The binder covered a surface of a velvet domain-containing protein from Stachybotrys that was made largely of strands and their neighboring loops. Isoleucines and threonines lay across the middle of this surface, with several arginines and a lysine around them. The starting design was a 68-residue minibinder that laid two helices against it.

Target sequence: MTVKEIGPSEQGSTTVPHYTEESRAFQLKVRQEPQCARACSRPTPDRRPIQPWPIVELSCPSPSEGFEKYIMTCVICDEGGTDLRRCLVGTTTATPLIAEDQDGCRRCFFVFSDLSCCWKGSYKLEFRAIKIESGHKRASVLARTTSTSFQVVTAKDFIPVKCNELQEALIQQGYKR

Starting binder sequence: NKEYYKMLIKLYKDKIDIVEDVLEEKRKERKKKKKIDKELEDQIMMLEMALKKYRMLLRKAKRELAKQ

Predicted structure:
Amino acid sequence: MTVKEIGPSEQGSTTVPHYTEESRAFQLKVRQEPQCARACSRPTPDRRPIQPWPIVELSCPSPSEGFEKYIMTCVICDEGGTDLRRCLVGTTTATPLIAEDQDGCRRCFFVFSDLSCCWKGSYKLEFRAIKIESGHKRASVLARTTSTSFQVVTAKDFIPVKCNELQEALIQQGYKR
Amino acid sequence: NKEYYKMLIKLYKDKIDIVEDVLEEKRKERKKKKKIDKELEDQIMMLEMALKKYRMLLRKAKRELAKQ
Repeated sequence: MTVKEIGPSEQGSTTVPHYTEESRAFQLKVRQEPQCARACSRPTPDRRPIQPWPIVELSCPSPSEGFEKYIMTCVICDEGGTDLRRCLVGTTTATPLIAEDQDGCRRCFFVFSDLSCCWKGSYKLEFRAIKIESGHKRASVLARTTSTSFQVVTAKDFIPVKCNELQEALIQQGYKR
Repeated sequence: NKEYYKMLIKLYKDKIDIVEDVLEEKRKERKKKKKIDKELEDQIMMLEMALKKYRMLLRKAKRELAKQ
């Protein structure tokens, strides 16, 4: 009998470090797409938010995990992906909202009910879910997704857009802008 | 409601402390780079956005506690 385990073989049984979060894959789904916005110059009481409110669901394999460690950021870009940070105003971050969807299923949502755009054009939103971990002092991007394109127009061309059943369900459960 | 807002205040203070620590580390890393690292800049921007949000939530929770 010659060979016994020599040192910590590492690291368990692993090779080089690799990302292990795939076994608990996090997925983002845009449950309500932005469709239209009225151009506004600054955050004011009269500014119109993007309609309908973008709503993003985060799903994971372990729904009992504490969702308070997650936060979502939103940025705007044109259809070519150019960062237009100054175009998007309002509340560009959201914290988790645990609620039932319109079918009664309990989900983790991020609602962006206070976003406005300053410049006319065609744009997309990019959403990034971030995990903030106390024990390791880490902040890591779990996932990202983009919206479909939406139009920012003048007041003359603006047509209000009806929200979907999910937004209605969240409002009925007490969500307030 | 009093205990709920106290719990929120503790939660948001903890999140702020964590984000501030991570930001400090990322900003030091940025200073060591010769070239702009797009991913690092995105991480710093996202953390700054998160910090602003948690600070706002902390102020809101403190105001709500004071109403109790």

All structures and effects on binding described here were computed, and only experiments could confirm them. Each candidate was made by mutating the working design, the best binder up to that point, and was compared with it.

The first candidate carried Asp42Leu, in the second helix, which was predicted to be highly detrimental to binding relative to the working design. The aspartate had formed a salt bridge with the target's Arg128. Leucine still packed against that arginine but could not pair with its charge, and the binder shifted on the target. The position appeared to need an acid.

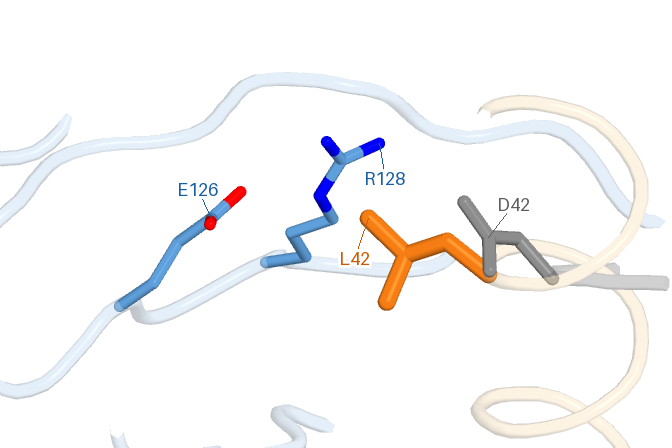
Asp42Leu is shown near Glu126 and Arg128, with the old side chain in gray, the new one in orange and the target's residues in blue. The close-ups each come from a single predicted structure, whose polar contacts are dashed; the text follows the consensus of the predictions, so the two can differ.

Ile18Tyr together with Lys53Val was computed to be far worse than the working design. Ile18, in the first helix, had rested on the target's Ile132 and Ser134, while Lys53, in the second, had lain along its Ile71, Thr93 and Thr95. No reliable complex emerged, so crowding by the ring and loss of the lysine's reach both remained possible causes.

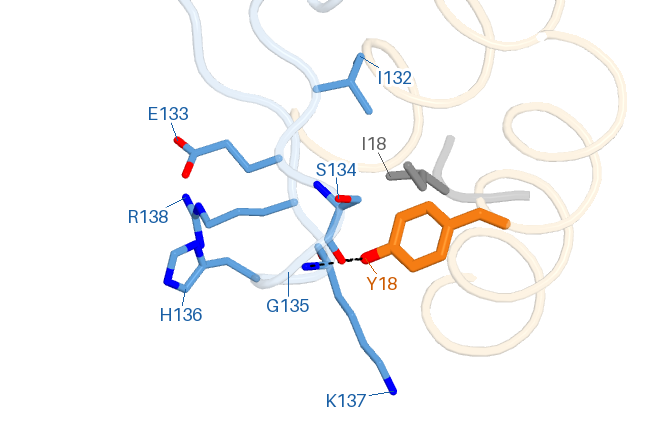
Ile18Tyr is shown beside the target's stretch from Ile132 to Arg138.

When Ile18Asn and Val22Glu were assessed together, the modelled binder fell far short of the working design. Val22 had packed against the target's Arg138 and Ala139. The pair made two neighboring hydrophobic contacts polar, probably raising the cost of burying the first helix, and the binder's placement became uncertain.

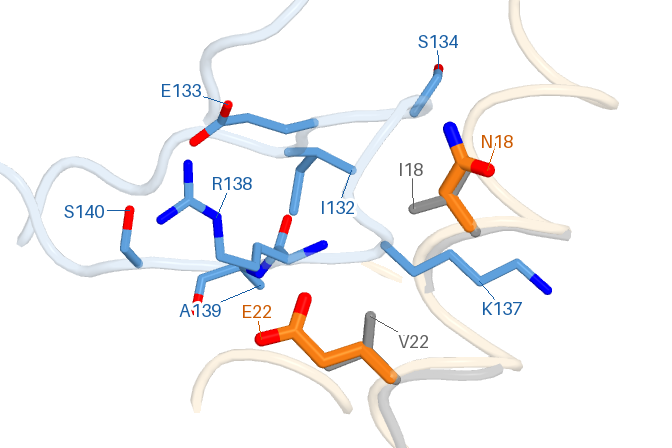
Ile18Asn and Val22Glu are overlaid on the earlier pose, near the target's Ile132, Ser134, Arg138 and Ala139.

Ala50Met with Leu57Tyr yielded a binder expected to grip the target much less firmly. In the second helix, Ala50 had sat against the target's Ile71, and Leu57 had only grazed its Thr95. Both replacements were larger, but without a dependable pose neither could be singled out.

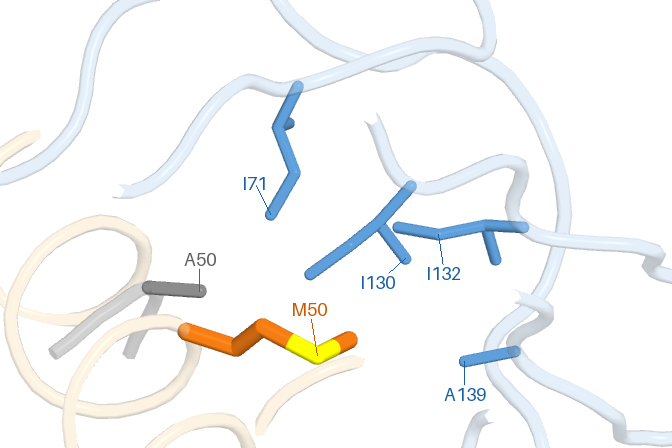
Ala50Met is shown among the target's Ile71, Ile130, Ile132 and Ala139.

As a result of Leu47Ala, predicted affinity dropped sharply. This second-helix leucine had merely brushed the target's Ala139, yet trimming it left no convincing binding pose. So light a contact did not explain the loss; the leucine may have helped hold the binder's helices together.

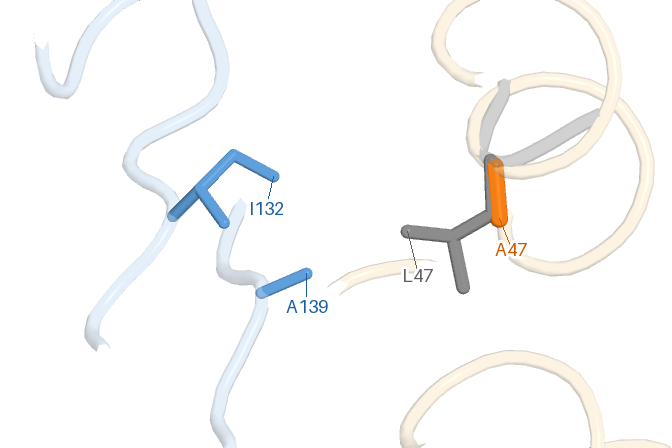
Leu47Ala is overlaid on the earlier pose, near the target's Ile132 and Ala139.

Val22Gln was likely to be very harmful to binding relative to the working design. It exchanged the valine lying on the target's Arg138 and Ala139 for a flexible amide, and the binder no longer docked reliably. Made alone, the mutation suggested that this site needed nonpolar packing.

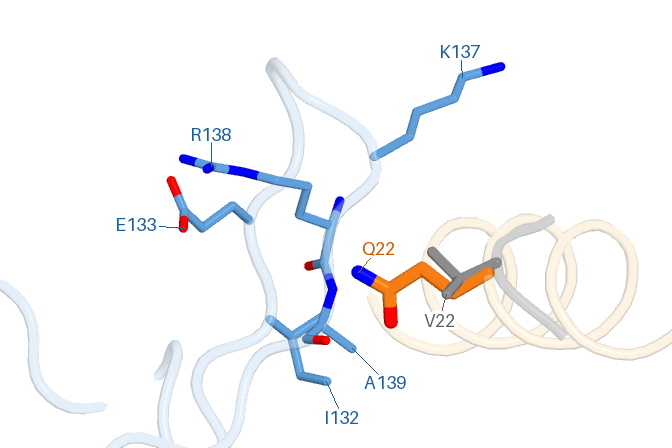
Val22Gln is overlaid on the earlier pose, near the target's Lys137, Arg138 and Ala139.

Against the working design, Met49Gln was predicted to be far worse. From the second helix, methionine had packed on the target's Thr73, Thr92 and Thr93, whereas glutamine only skimmed the latter two. The binder's Asp14 also lost its hydrogen bond to the target's Ser134, and Lys53 lost packing, despite gains at Lys15 and Tyr54. Threonines carry methyl groups as well as hydroxyls, and this patch seemed to prefer a hydrophobic partner.

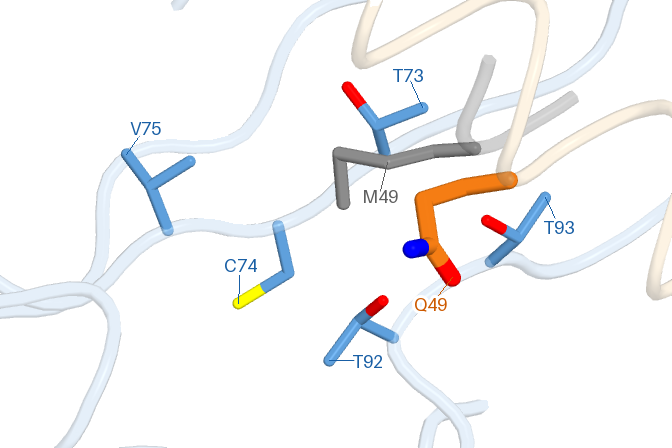
Met49Gln is shown with the target's Thr73, Val75, Thr92 and Thr93.

Assessed next, Gln43Glu outperformed the working design in the predictions. Neither residue at this second-helix position touched the target consistently, so contacts did not explain the gain. The added negative charge may have been attracted to the target's arginines from a distance. This candidate became the working design.

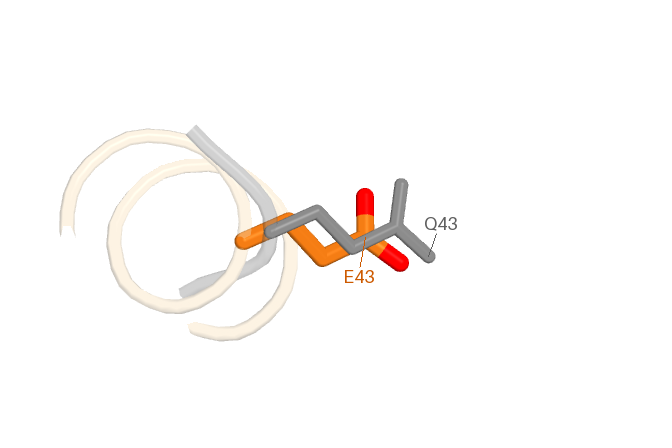
Gln43Glu is shown with no target residue close enough to be drawn.

Asp21Pro with Leu47Met gave a binder predicted to hold the target less firmly. Methionine reached further than leucine had, packing on the target's Ile130, Ala139 and Ser140. Proline, however, gave up the salt bridge between Asp21 and the target's Lys137, and it tends to distort a helix. Those costs may have outweighed the extra packing, although neither mutation was tested alone.

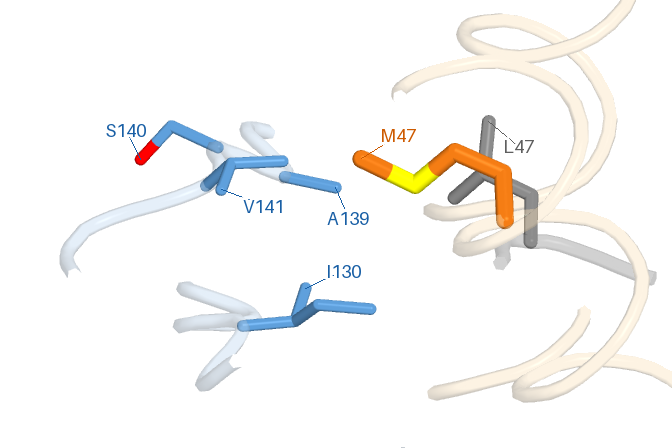
Leu47Met is shown with the target's Ile130, Ala139, Ser140 and Val141.

With Val22Trp and Met49Gln, computed affinity decreased steeply. Tryptophan spread beyond the valine's footprint to the target's Ile132, His136 and Lys137, and glutamine hydrogen-bonded to the target's backbone at Gly90, Thr92 and Thr93. But the binder shifted, and its Asp14 and Asp21 lost their bonds to the target's Ser134 and Lys137. Because Met49Gln had already fared badly alone, the tryptophan's share was unclear.

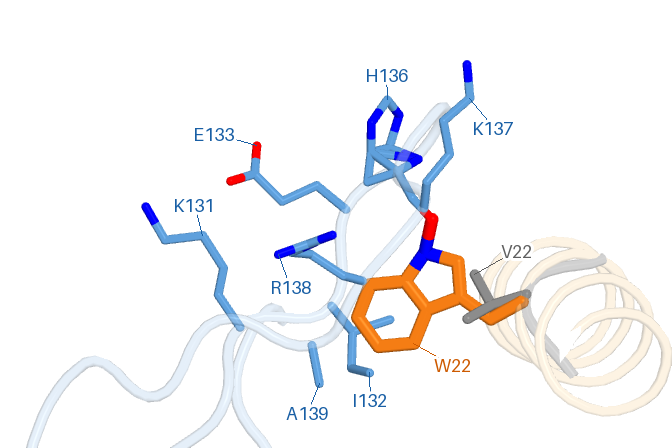
Val22Trp is shown near the target's Ile132, His136, Lys137, Arg138 and Ala139, with the old binder laid onto the new pose.

Met46Ser with Ala50Ile was predicted to benefit binding relative to the working design. Methionine had packed on the target's Arg128 and Val141, while serine lightly touched its Thr73, Arg128 and Ile130. One helical turn away, isoleucine kept the alanine's contact with the target's Ile71 and added Thr73 and Ile130. The binder's Asp42 and Met49 also gained packing, on the target's Arg128 and Val75 respectively. Shrinking one side chain while enlarging its neighbor plausibly fitted the helix better to the strands. Both mutations were carried forward.

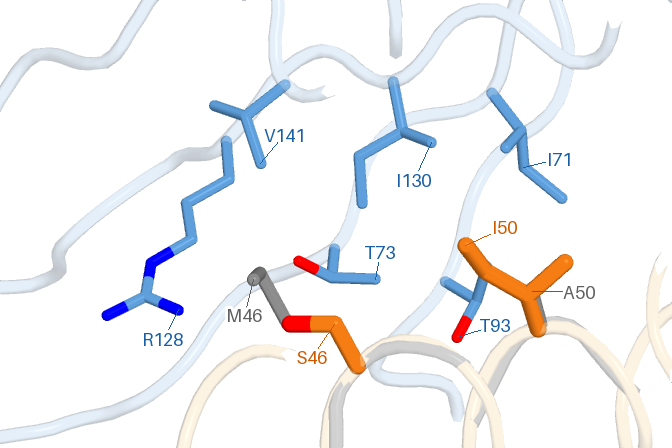
Ala50Ile and Met46Ser are shown with the target's Ile71, Thr73, Arg128, Ile130 and Val141.

Compared with this new working design, Tyr4Asp with Ile18Lys was computed to be much worse. Tyr4, early in the first helix, had made no lasting target contact, but Ile18 had packed on the target's Ile132, Ser134 and Lys137. No trustworthy pose remained. A positive charge in that hydrophobic contact, close to a target lysine, was a plausible cause, though Tyr4Asp may have contributed.

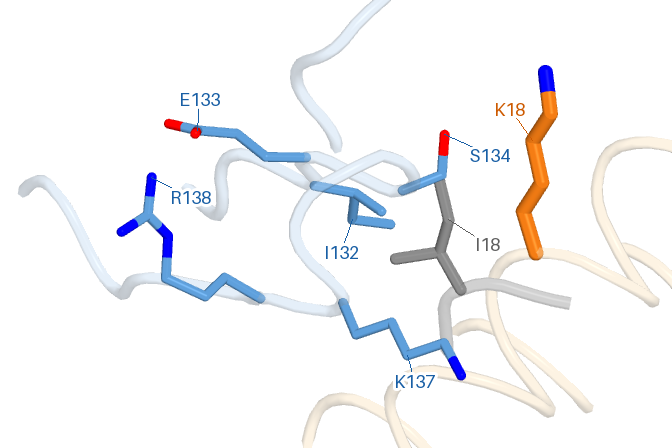
Ile18Lys is shown near the target's Ile132, Ser134, Lys137 and Arg138.

On assessment, Leu47Ile with Lys53Leu was predicted to underperform the working design by a wide margin. Ile47 packed more fully on the target's Ala139, and Leu53 kept the lysine's contacts with its Ile71 and Thr93, but the hydrogen bond to the Thr93 backbone disappeared. The binder's Leu11 and Lys15 also left the target's Glu68, and its Lys38 approached the like-charged Arg128 of the target. No single change clearly accounted for so large a loss.

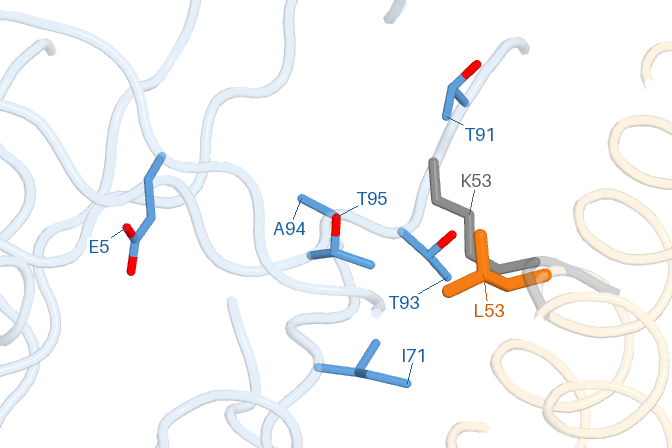
Lys53Leu is shown with the target's Ile71, Thr91, Thr93 and Thr95.

Asp14Glu with Ile50Thr produced a binder whose modelled grip was far weaker and whose pose was unresolved. Asp14, in the first helix, had hydrogen-bonded to the target's Ser134, and Ile50 had packed on its Ile71, Thr73 and Ile130. A longer acid might have misplaced the bond, while a smaller, more polar threonine might have left the hydrophobic patch poorly covered.

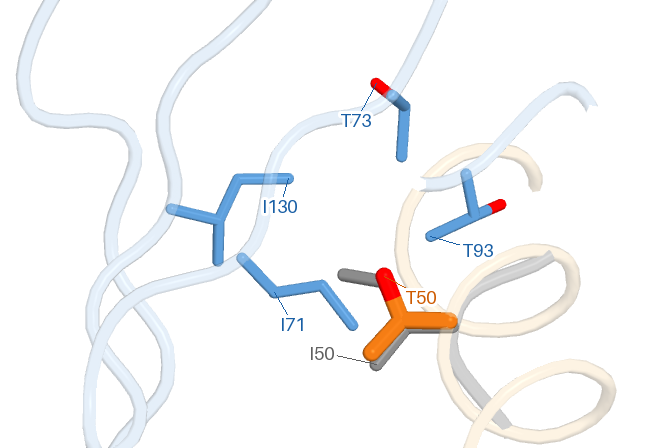
Ile50Thr is overlaid on the earlier pose, near the target's Ile71, Thr73, Thr93 and Ile130.

Following Glu39Gln, expected affinity fell greatly. This second-helix glutamate had been in only faint contact with the target's Arg144, and glutamine made no stable contact. The binder's Asp42 picked up a salt bridge to that arginine, while Val19 lost the target's Ile132. These changes hardly explained the size of the drop but, like Gln43Glu, the result suggested that negative charge helped in this region.

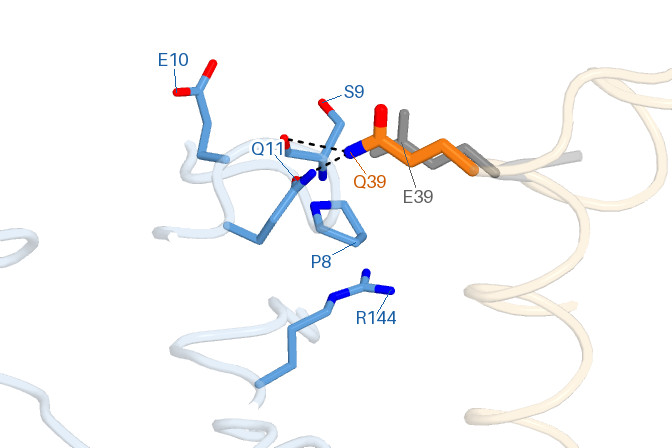
Glu39Gln is shown near the target's Arg144 and its segment from Pro8 to Gln11.

Val22Ile with Lys53Tyr was likely to improve binding over the working design. Isoleucine preserved the valine's branched, nonpolar character and extended its packing to the target's Lys137. Tyrosine gave up the lysine's backbone hydrogen bond and its contact with the target's Ile71, lying instead on the loop residues Thr91 and Thr93. The binder's Lys26 gained a hydrogen bond to the backbone of the target's Ala139, and its Leu11 and Lys15 moved from the target's Glu68 to Met1 and Thr2. Broader packing may have been responsible, but the credit could not be divided. Both mutations entered the working design.

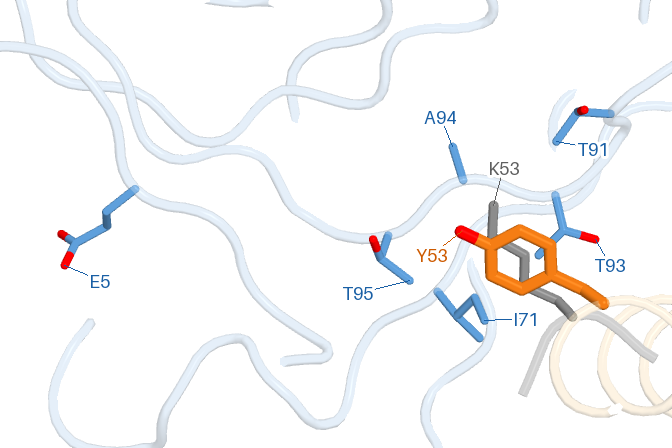
Lys53Tyr is shown with the target's Ile71, Thr91, Thr93 and Thr95.

Set against that design, Leu11Asn with Asp21Val was predicted to be worse. Asparagine lost the leucine's packing on the target's Met1, and valine only grazed the target's Lys137, with which aspartate had formed a salt bridge. The binder's Lys15 also left the target's Thr2. Each mutation removed a chemically matched pairing from the first helix, so either could have mattered.

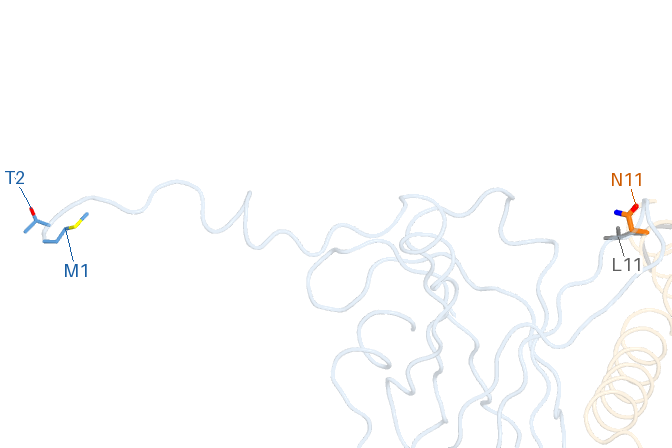
Leu11Asn is shown beside the target's Met1 and Thr2.

When Leu11Val and Tyr54Glu were evaluated, the binder was computed to perform far below the working design. Valine packed on the target's Pro8 in place of Met1. In the second helix, Tyr54 had covered the target's Ile71, which glutamate scarcely reached. Replacing a ring with a charge beside that hydrophobic residue was probably costly, although the pairing left this unproven.

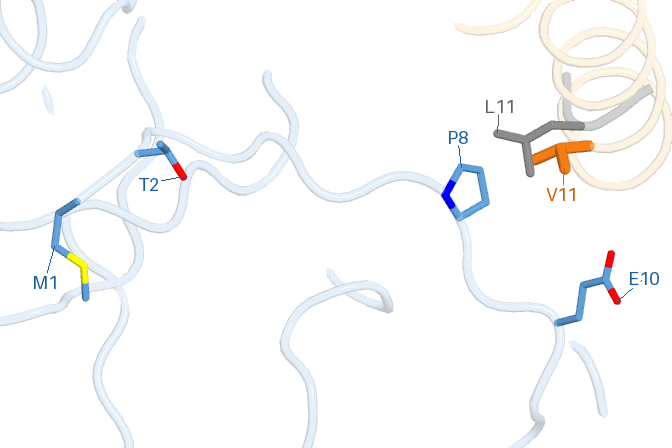
Leu11Val is shown with the target's Met1, Thr2, Pro8 and Glu10.

The best design overall thus carried Val22Ile, Gln43Glu, Met46Ser, Ala50Ile and Lys53Tyr. It was predicted to bind far better than the starting design, with a confidently modelled interface.

Final binder sequence: NKEYYKMLIKLYKDKIDIVEDILEEKRKERKKKKKIDKELEDEIMSLEMILKYYRMLLRKAKRELAKQ

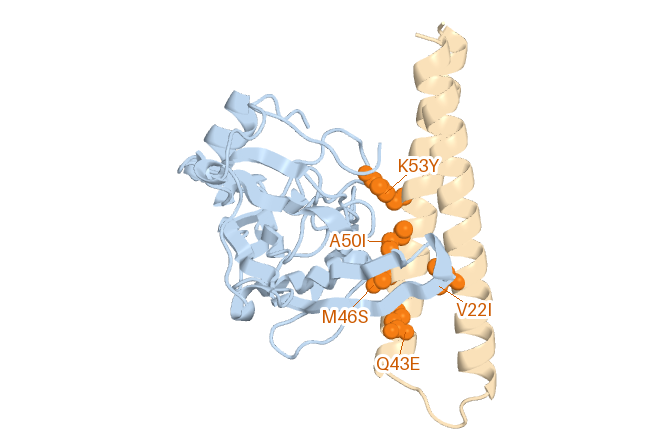
The final complex is shown with the target in pale blue, the binder in pale orange and the side chains that differ from the start as orange spheres.

The predictions favored a hydrophobic center on the binder's second helix. In the final model, Ile50 lay on the target's Ile71, Thr73, Ile130 and Ile132, flanked by Met49 on the target's Thr73 and Val75 and by Tyr54 on its Ile71. A small serine at binder position 46 hydrogen-bonded to the target's Thr73, Leu47 met its Ala139, and Tyr53 covered its threonine loop. Along the first helix, the predictions favored branched, nonpolar side chains at positions 18 and 22, facing the target's stretch from Ser134 to Ala139, and leucine at position 11.

Around this center they favored acids: the binder's Asp21 opposite the target's Lys137, Asp42 opposite its Arg128 and Arg144, and Glu39 opposite its Arg144, with Glu43 nearby. Single mutations argued most clearly against neutralizing positions 39 or 42, placing a polar amide at 22 or 49, or cutting Leu47 down to alanine. Paired mutations argued, less certainly, against polar or bulky replacements at 18, polar ones at 50 and 54, and giving up the acid at 21.